Scientist: How does an antibody grip a site that is mostly loop, where acidic and basic side chains mingle with a few hydrophobic ones? The target is an integrase from Pseudomonas, possibly a single domain of it.

Its sequence is: MAIKLKRSNLQEDKYVYTWKRDKGDGKYIGPLDRAKVDKDEGYEVLEFIENLMNVHRKDKLSDVHAVENVLHAPELSTVVSRSDLNIVAKAALRW

The starting Fv is: VH: EVQLVESGGGLMRPGGSLKLSCAASGFTFSDYAMSWVRQTPEKRLEWVAYILEDGSAAYYADTEKGRFTISRDNAKNTLYLQLSSLKIEDTAMYYCVRVETKHNVLDYWGQGTSVTVSS VL: DIKMTQSPSSMYASLGERVTFTCKASQDVGDAVSWFQQRPGKSPKTLIYRTTNLLDGVPSRFSGSGSGQDYSLTISSLEYEDMGVYFCLQTQLRPLTFGGGTKLELK

Structure prediction before any mutation:
């Protein structure tokens, strides 16, 4: 069964996110930019993690946090393409 | 018009406790996160604590010490900061700050309430 | 913790001059930088959020720029009311950390 993630699954004691679709944003209805991931936008981070975990059949909270930590690794600060991040995260986590 | 009015500061001895209040008006209080920021006598700004719009989570600069507790009462439009086990280095002007969370903007600051800790 | 370094600690400028404040982060903080003005005897006032965005009511002579570890606030033409101390803040990681401030004095 596909997992669904929510805001409380992220490590907000470590990472400061913006939540652009909260309160008065309306529903996001445009095409998702599939080329890059905004690592500071909480909904984009959730979507990336959710998709990667579903592909690799992961479902633990610890898996969410592991992907989240990879996304924010200082050595990856210039790696923002979705395709590169999928590759790097899979390799780092040995998925 | 947005107003944030802090109160509850004073002169304290080390080891004492104090509860600061911030009365909010001119906006829908429950739509915003809130923060405390203090300014030392040396004029350095230090982030102290942050609380979500509904009060469901709070974050602290002083996590290893556990001496401060941020809370809010959305029915009273009031933010609180409980200071415990006060130290001389807690001497500062304490500011109530409104936080807009779509962009993480510390967008309005109160006038501050002064806390002095001396023996 | 991320250290935000502002230098110099003070500077002098004349009315009408272009003034630039700098802030250096100890690591990449993306666009998560804000700028504040504190006039003598007053509480801080927010000018800029997310590096380049002016808060409503902030005069257009203020602008922000930067990326990575290096950030700037610029006043295009200095006015009397701009006197005070300017602080930067990073909001990329907790704890949130401020720079030490730069005091702007008029000649």
């Amino acid at each position: 069964m596909a997992i669904k993630l929510k805001r409380s699954n992220l490590q907000e004691d470590k990472y400061v996110y913006t939540w652009k679709r909260d309160k008065g944003d309306g529903k996001y209805i445009g095409p998702l930019d599939r080329a890059k991931v905004d690592k500071d936008e909480g909904y984009e981070v959730l979507e990336f993690i959710e998709n990667l975990m579903n592909v690799h059949r992961k479902d633990k909270l610890s898996d969410v946090h592991a992907v989240e930590n990879v996304l924010h690794a200082p050595e990856l600060s210039t790696v923002v393409s979705r395709s590169d991040l999928n590759i790097v995260a899979k390799a780092a986590l040995r998925w | 018009e947005v107003q944030l009015v802090e109160s509850g500061g004073g002169l304290m001895r080390p080891g004492g406790s104090l509860k600061l209040s911030c009365a909010a008006s001119g906006f829908t209080f429950s739509d915003y996160a809130m923060s405390w920021v203090r300014q030392t006598p040396e004029k350095r700004l230090e982030w102290v604590a942050y609380i979500l719009e509904d009060g469901s989570a709070a974050y602290y600069a002083d996590t290893e010490k556990g001496r401060f507790t941020i809370s809010r009462d959305n029915a009273k439009n009031t933010l609180y900061l409980q200071l415990s086990s006060l130290k001389i280095e807690d001497t500062a002007m304490y500011y109530c700050v409104r936080v807009e969370t779509k962009h993480n903007v510390l967008d309005y600051w109160g006038q501050g309430t002064s806390v002095t800790v001396s023996s | 913790d991320i250290k935000m370094t502002q230098s110099p600690s003070s500077m002098y400028a004349s009315l009408g001059e272009r003034v630039t404040f700098t802030c250096k982060a100890s690591q990449d903080v993306g666009d998560a930088v804000s700028w504040f003005q504190q006039r003598p005897g007053k509480s801080p006032k927010t000018l800029i959020y997310r590096t380049t965005n002016l808060l409503d009511g902030v005069p257009s002579r203020f602008s922000g720029s930067g990326s990575g570890q290096d950030y700037s606030l610029t006043i295009s033409s200095l006015e009397y009311e701009d006197m005070g101390v300017y602080f930067c803040l990073q909001t990329q990681l907790r704890p949130l950390t401020f720079g030490g401030g730069t005091k702007l004095e008029l000649k």

Colleague: It has to reconcile charge, shape and backbone hydrogen bonding. The structures and binding changes here are computed, reflecting how a model judges each interface rather than any measurement. Numbering runs sequentially along each chain, with no antibody scheme.

Initially, VL Gln92, Leu93 and Arg94 of CDR-L3 lie along target Glu12 to Val16. VH Tyr59 rests against target Glu12 and Asp13, while VH Lys102 pairs with target Asp25. Each round starts from the template, the best design so far.

Scientist: What are VH T101W and N104I, in CDR-H3, likely to do to binding?

Colleague: Likely diminish it. VH Thr101 grazes target Thr18 and Trp19, while VH Asn104 leans on target Val16 and hydrogen-bonds to the Tyr17 backbone. Isoleucine has no polar side chain to offer, and tryptophan may crowd the loop, but the variant cannot be placed reliably. The template stays.

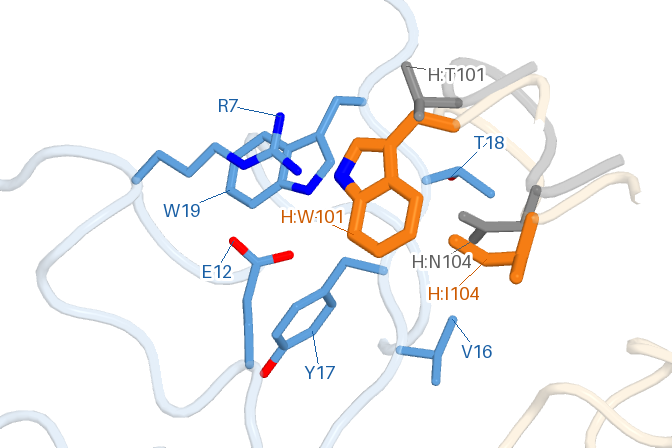
VH T101W and N104I are overlaid on the template's pose near target Arg7, Glu12 and Val16 to Trp19, with old side chains gray, new ones orange and target residues blue. These views use one predicted model apiece and draw its polar contacts as dashes; the text follows the consensus of the predictions, so the two can differ.

Scientist: I'm deciding whether to order VH D31G with VH Y59W. Does it bind better or worse than the template?

Colleague: Worse; predicted binding drops. VH Asp31, in CDR-H1, has no consistent target partner, whereas Tyr59, in CDR-H2, lies against target Glu12 and Asp13. A larger ring may fit poorly there, though the new contacts are uncertain.

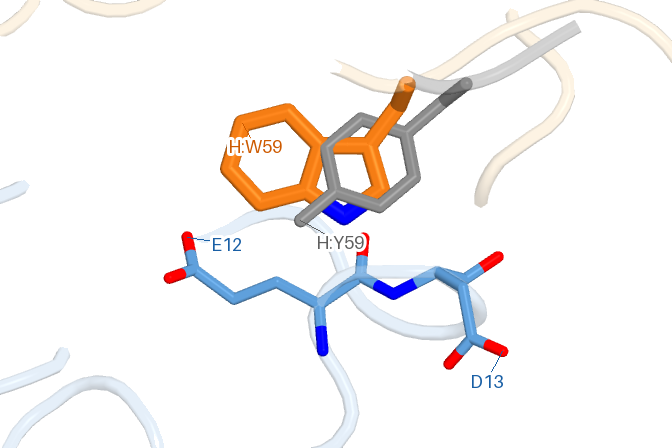
VH Y59W is shown with target Glu12 and Asp13.

Scientist: Does VH Y59W with VL R50Y weaken binding?

Colleague: Yes, it is predicted to. VL Arg50, in CDR-L2, makes no lasting target contact, and this variant also lacks a dependable pose. The recurring tryptophan is a suspect, but neither round isolates it.

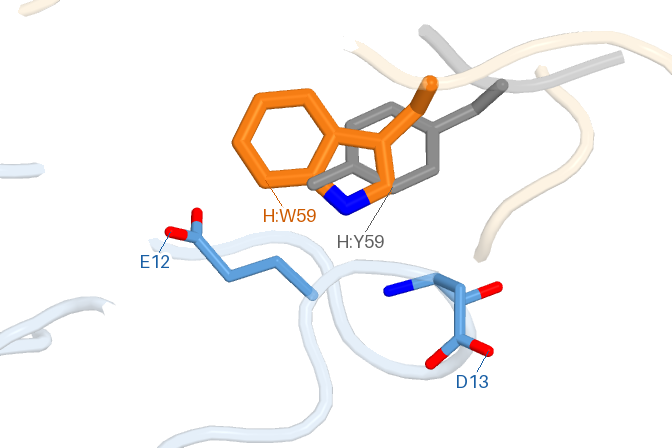
VH Y59W appears beside target Glu12 and Asp13.

Scientist: Verdict on VH Y32N with VL L96V?

Colleague: Detrimental, as modelled. VH Tyr32, in CDR-H1, doesn't steadily engage the target, and VL Leu96, in CDR-L3, only brushes target Val16. Smaller side chains might support the binding loops less well, but without a trustworthy pose the contacts don't explain the loss.

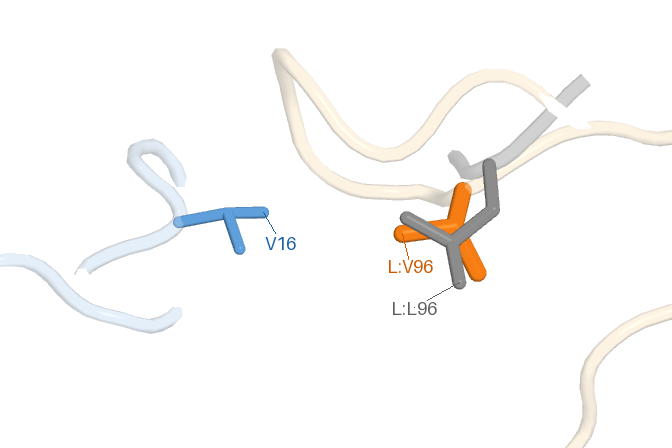
VL L96V is shown with target Val16.

Scientist: What happens to binding if we go with VH N104T and VL R94H?

Colleague: Predicted binding gets weaker. VL Arg94 hydrogen-bonds to the backbone of target Glu12, pairs main chains with Lys14 and rests on Val16. Histidine has less reach, and threonine may miss VH Asn104's bond to target Tyr17. Both ideas are inferences, since the variant's placement is unresolved.

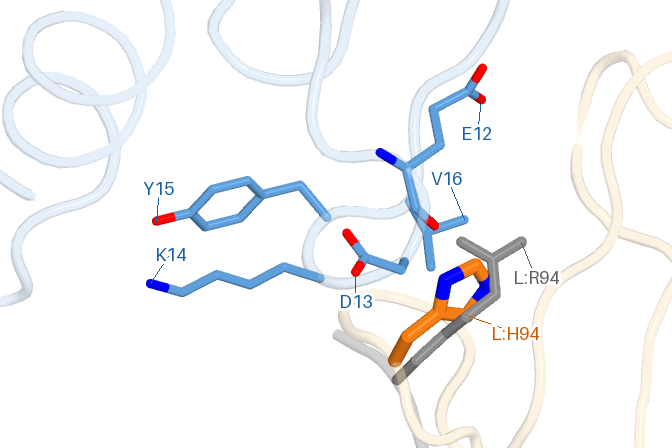
VL R94H is shown with target Glu12 to Val16.

Scientist: What are VH Y59K and VL R50F likely to do to binding?

Colleague: Likely diminish it. Lysine looks complementary to target Glu12 and Asp13, but it gives up the flat ring that lies against them. The VL swap removes a charge with no steady target partner. No convincing pose emerges, and the starting design remains the template.

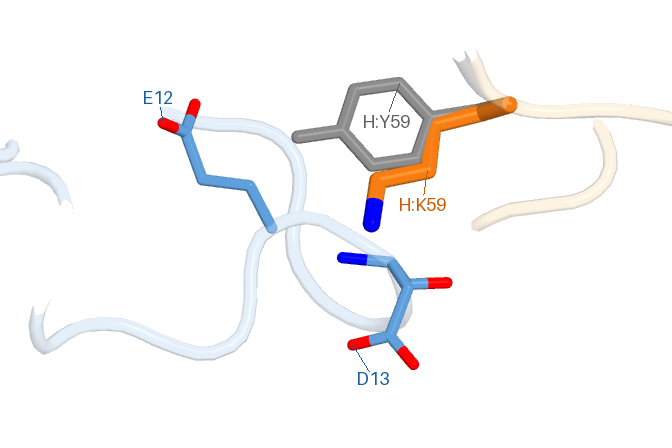
VH Y59K is overlaid on the template's pose beside target Glu12 and Asp13.

Scientist: Suppose I order VH L52R with VH H103D. Does it bind better or worse?

Colleague: Far better; predicted binding improves greatly, and this becomes the template. In CDR-H2, Leu52 only skims target Arg7, whereas arginine reaches target Glu12 to form a salt bridge, despite the like charge of Arg7 nearby. In CDR-H3, Asp103 brushes target Thr18 and Lys20 as histidine does, though its charge may suit that lysine. Either swap could contribute.

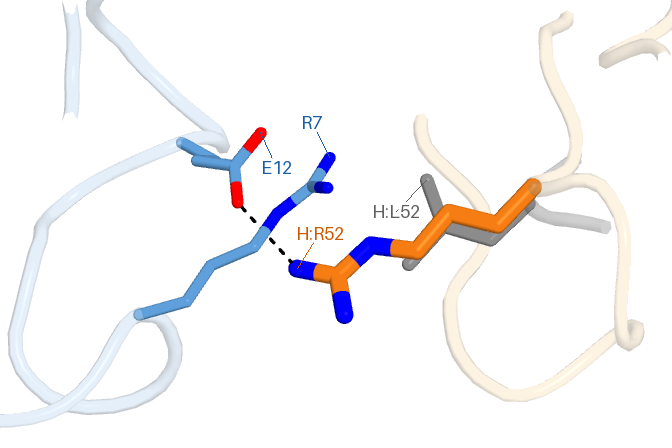
VH L52R is shown with target Arg7 and Glu12.

Scientist: Does VH T101S with VL T91D weaken binding?

Colleague: Yes, in the prediction, so neither is kept. VH Ser101 loses threonine's faint contact with target Thr18 and Trp19. VL residue 91, in CDR-L3, grazes target Val16 either way. A carboxylate beside that hydrophobic side chain may be costly, but the contacts don't settle it.

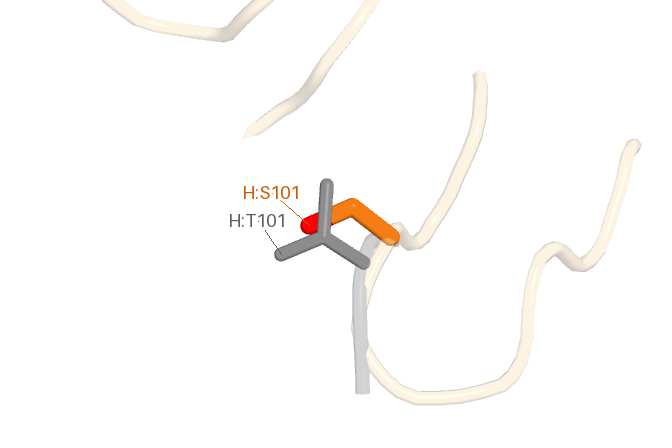
VH T101S is shown with no target residue near enough to draw.

Scientist: Verdict on VH Y59E with VL R94L?

Colleague: Strongly detrimental, as computed. Glutamate would bring negative charge toward target Glu12 and Asp13, and leucine's side chain cannot replace arginine's bond to the Glu12 backbone. Both are plausible costs, though the variant has no reliable pose to confirm them.

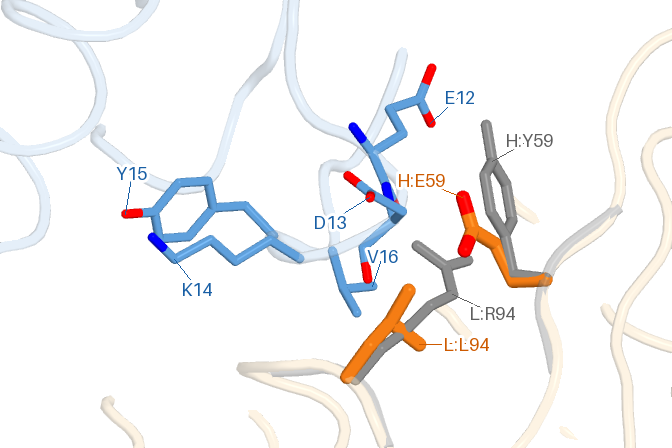
VL R94L and VH Y59E are overlaid on the template's pose near target Glu12 to Val16.

Scientist: What happens if we go with VH A57S and VL Q92K?

Colleague: Predicted binding improves, and both swaps join the template. VL Lys92 keeps glutamine's main-chain bond with target Val16 and adds a salt bridge to target Asp40, a plausible source of the gain. VH residue 57, in CDR-H2, has no stable contact before or after. Meanwhile, VH Arg52 settles against target Arg7 and loses its Glu12 bridge, so that bridge seems dispensable.

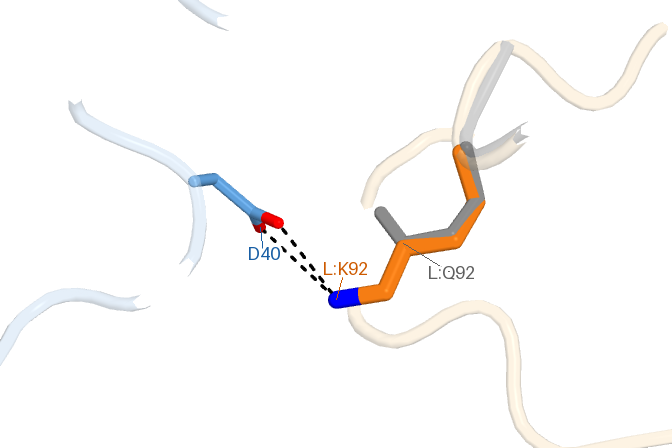
VL Q92K is shown with target Asp40.

Scientist: What are VH Y59I and VL D28W likely to do to binding?

Colleague: Likely diminish it, so the template stands. Isoleucine still meets target Glu12 and Asp13. In CDR-L1, tryptophan stays against target Ser77 but loses aspartate's hydrogen bond to it. That bond may matter, or isoleucine may be an imperfect substitute for the tyrosine ring.

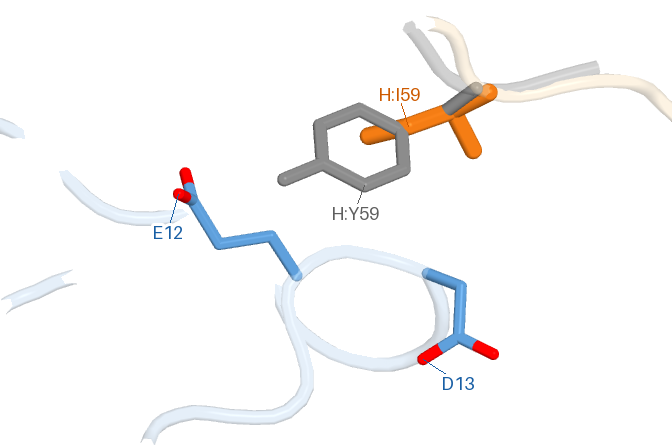
VH Y59I is shown with target Glu12 and Asp13.

Scientist: I'm considering ordering VH K102R with VL L93V. Better or worse?

Colleague: Neither; predicted binding is about the same, and the template is unchanged. In this template, VH Lys102 only skims target Thr18, Lys20 and Lys23. Arginine nestles against target Lys20 and bonds to it through the VH backbone. VH Thr101 gains a main-chain bond with target Trp19, and VL Lys92 presses against target Asp40. However, valine loosens VL Leu93's hold on target Tyr15, perhaps cancelling those gains.

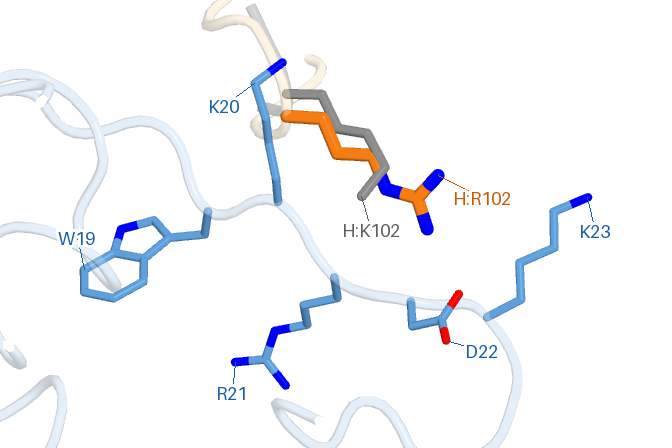
VH K102R is shown with target Trp19 to Lys23.

Scientist: Does VH T101S with VL D31I weaken binding?

Colleague: No, it is predicted to strengthen it, and both enter the template. In CDR-L1, Asp31 sits near the like charge of target Asp40; isoleucine touches that residue lightly, presumably relieving repulsion. VH Ser101 turns a glancing contact into a main-chain bond with target Trp19. The VH Lys102 backbone also bonds to target Lys20, while VH Asn104 eases off target Val16. The same serine accompanies a loss with VL T91D, so it guarantees nothing alone.

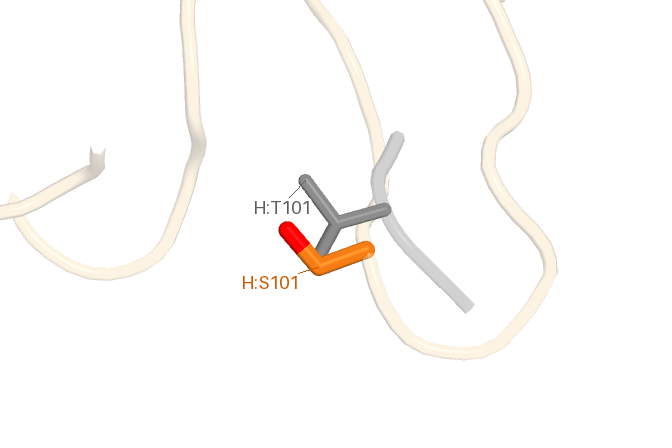
VH T101S appears without target residues, as none is close enough to draw.

Scientist: Verdict on VH E53M with VL L96N?

Colleague: Strongly detrimental in the model, so both are dropped. In CDR-H2, Glu53 has no regular partner, while methionine reaches target Asp22, but VH Lys102 loses its backbone bond to target Lys20. VL Asn96 grazes target Val16 as leucine does. A polar group there might unsettle CDR-L3, though the contacts hardly explain so large a fall.

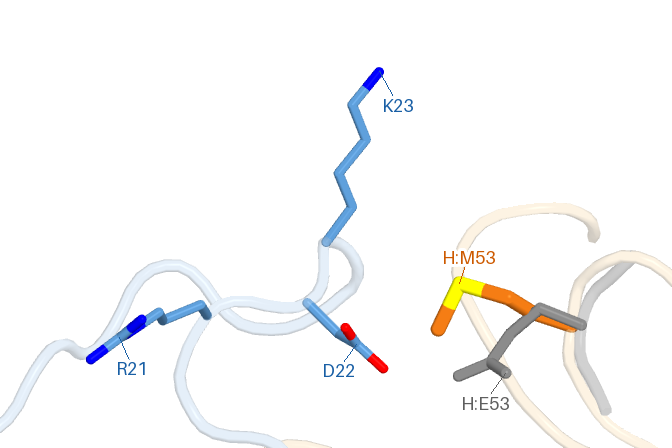
VH E53M is shown with target Arg21, Asp22 and Lys23.

Scientist: What happens with VL L93I and L96R?

Colleague: Predicted binding gets much weaker. Isoleucine preserves the contact with target Tyr15, and arginine meets target Val16 more fully than leucine does. More contact needn't help: the charge may be poorly accommodated, or the branched isoleucine may strain the loop.

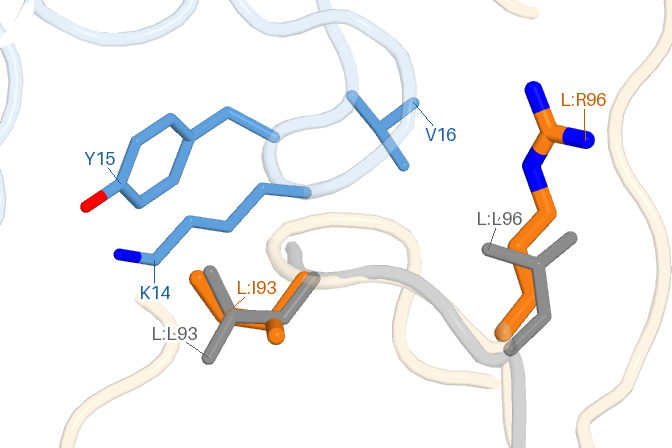
VL L93I and L96R are shown with target Lys14, Tyr15 and Val16.

Scientist: Which design comes out best overall?

Colleague: The one carrying VH L52R, A57S, T101S and H103D with VL D31I and Q92K. It is predicted to bind far better than the start, with a confidently modelled interface.

Its sequence is: VH: EVQLVESGGGLMRPGGSLKLSCAASGFTFSDYAMSWVRQTPEKRLEWVAYIREDGSSAYYADTEKGRFTISRDNAKNTLYLQLSSLKIEDTAMYYCVRVESKDNVLDYWGQGTSVTVSS VL: DIKMTQSPSSMYASLGERVTFTCKASQDVGIAVSWFQQRPGKSPKTLIYRTTNLLDGVPSRFSGSGSGQDYSLTISSLEYEDMGVYFCLQTKLRPLTFGGGTKLELK

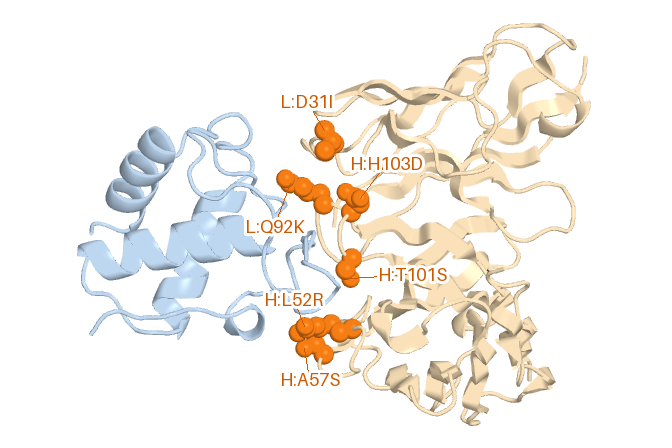
The whole final complex shows the target in pale blue, the binder in pale orange and side chains that differ from the start as orange spheres.

Scientist: So what does this target want from a binder?

Colleague: The predictions favor backbone pairing supported by well-placed charges. In CDR-L3, Lys92 and Arg94 pair with the main chain of target Val16 and Lys14 respectively. The lysine also bridges to target Asp40, the arginine bonds to the target backbone at Glu12 and Tyr15, and hydrophobic VL Leu93 lies against that tyrosine. In CDR-H3, small Ser101 and long Lys102 follow target Trp19 to Arg21, and Asp103 now forms a salt bridge with target Lys20.

Around these, they favor VH Tyr59's ring against target Glu12 and Asp13, a hydrogen-bonding VL Asp28 at target Ser77, and an uncharged VL residue 31 near target Asp40. VH Arg52 is accommodated against target Arg7 despite their like charges.

Because every swap comes paired, individual preferences remain inferences. Still, the predictions argue against replacing VH Tyr59, VH Asn104 or VL Arg94, and against making VL Leu96 smaller, polar or charged, however slight its target contact looks.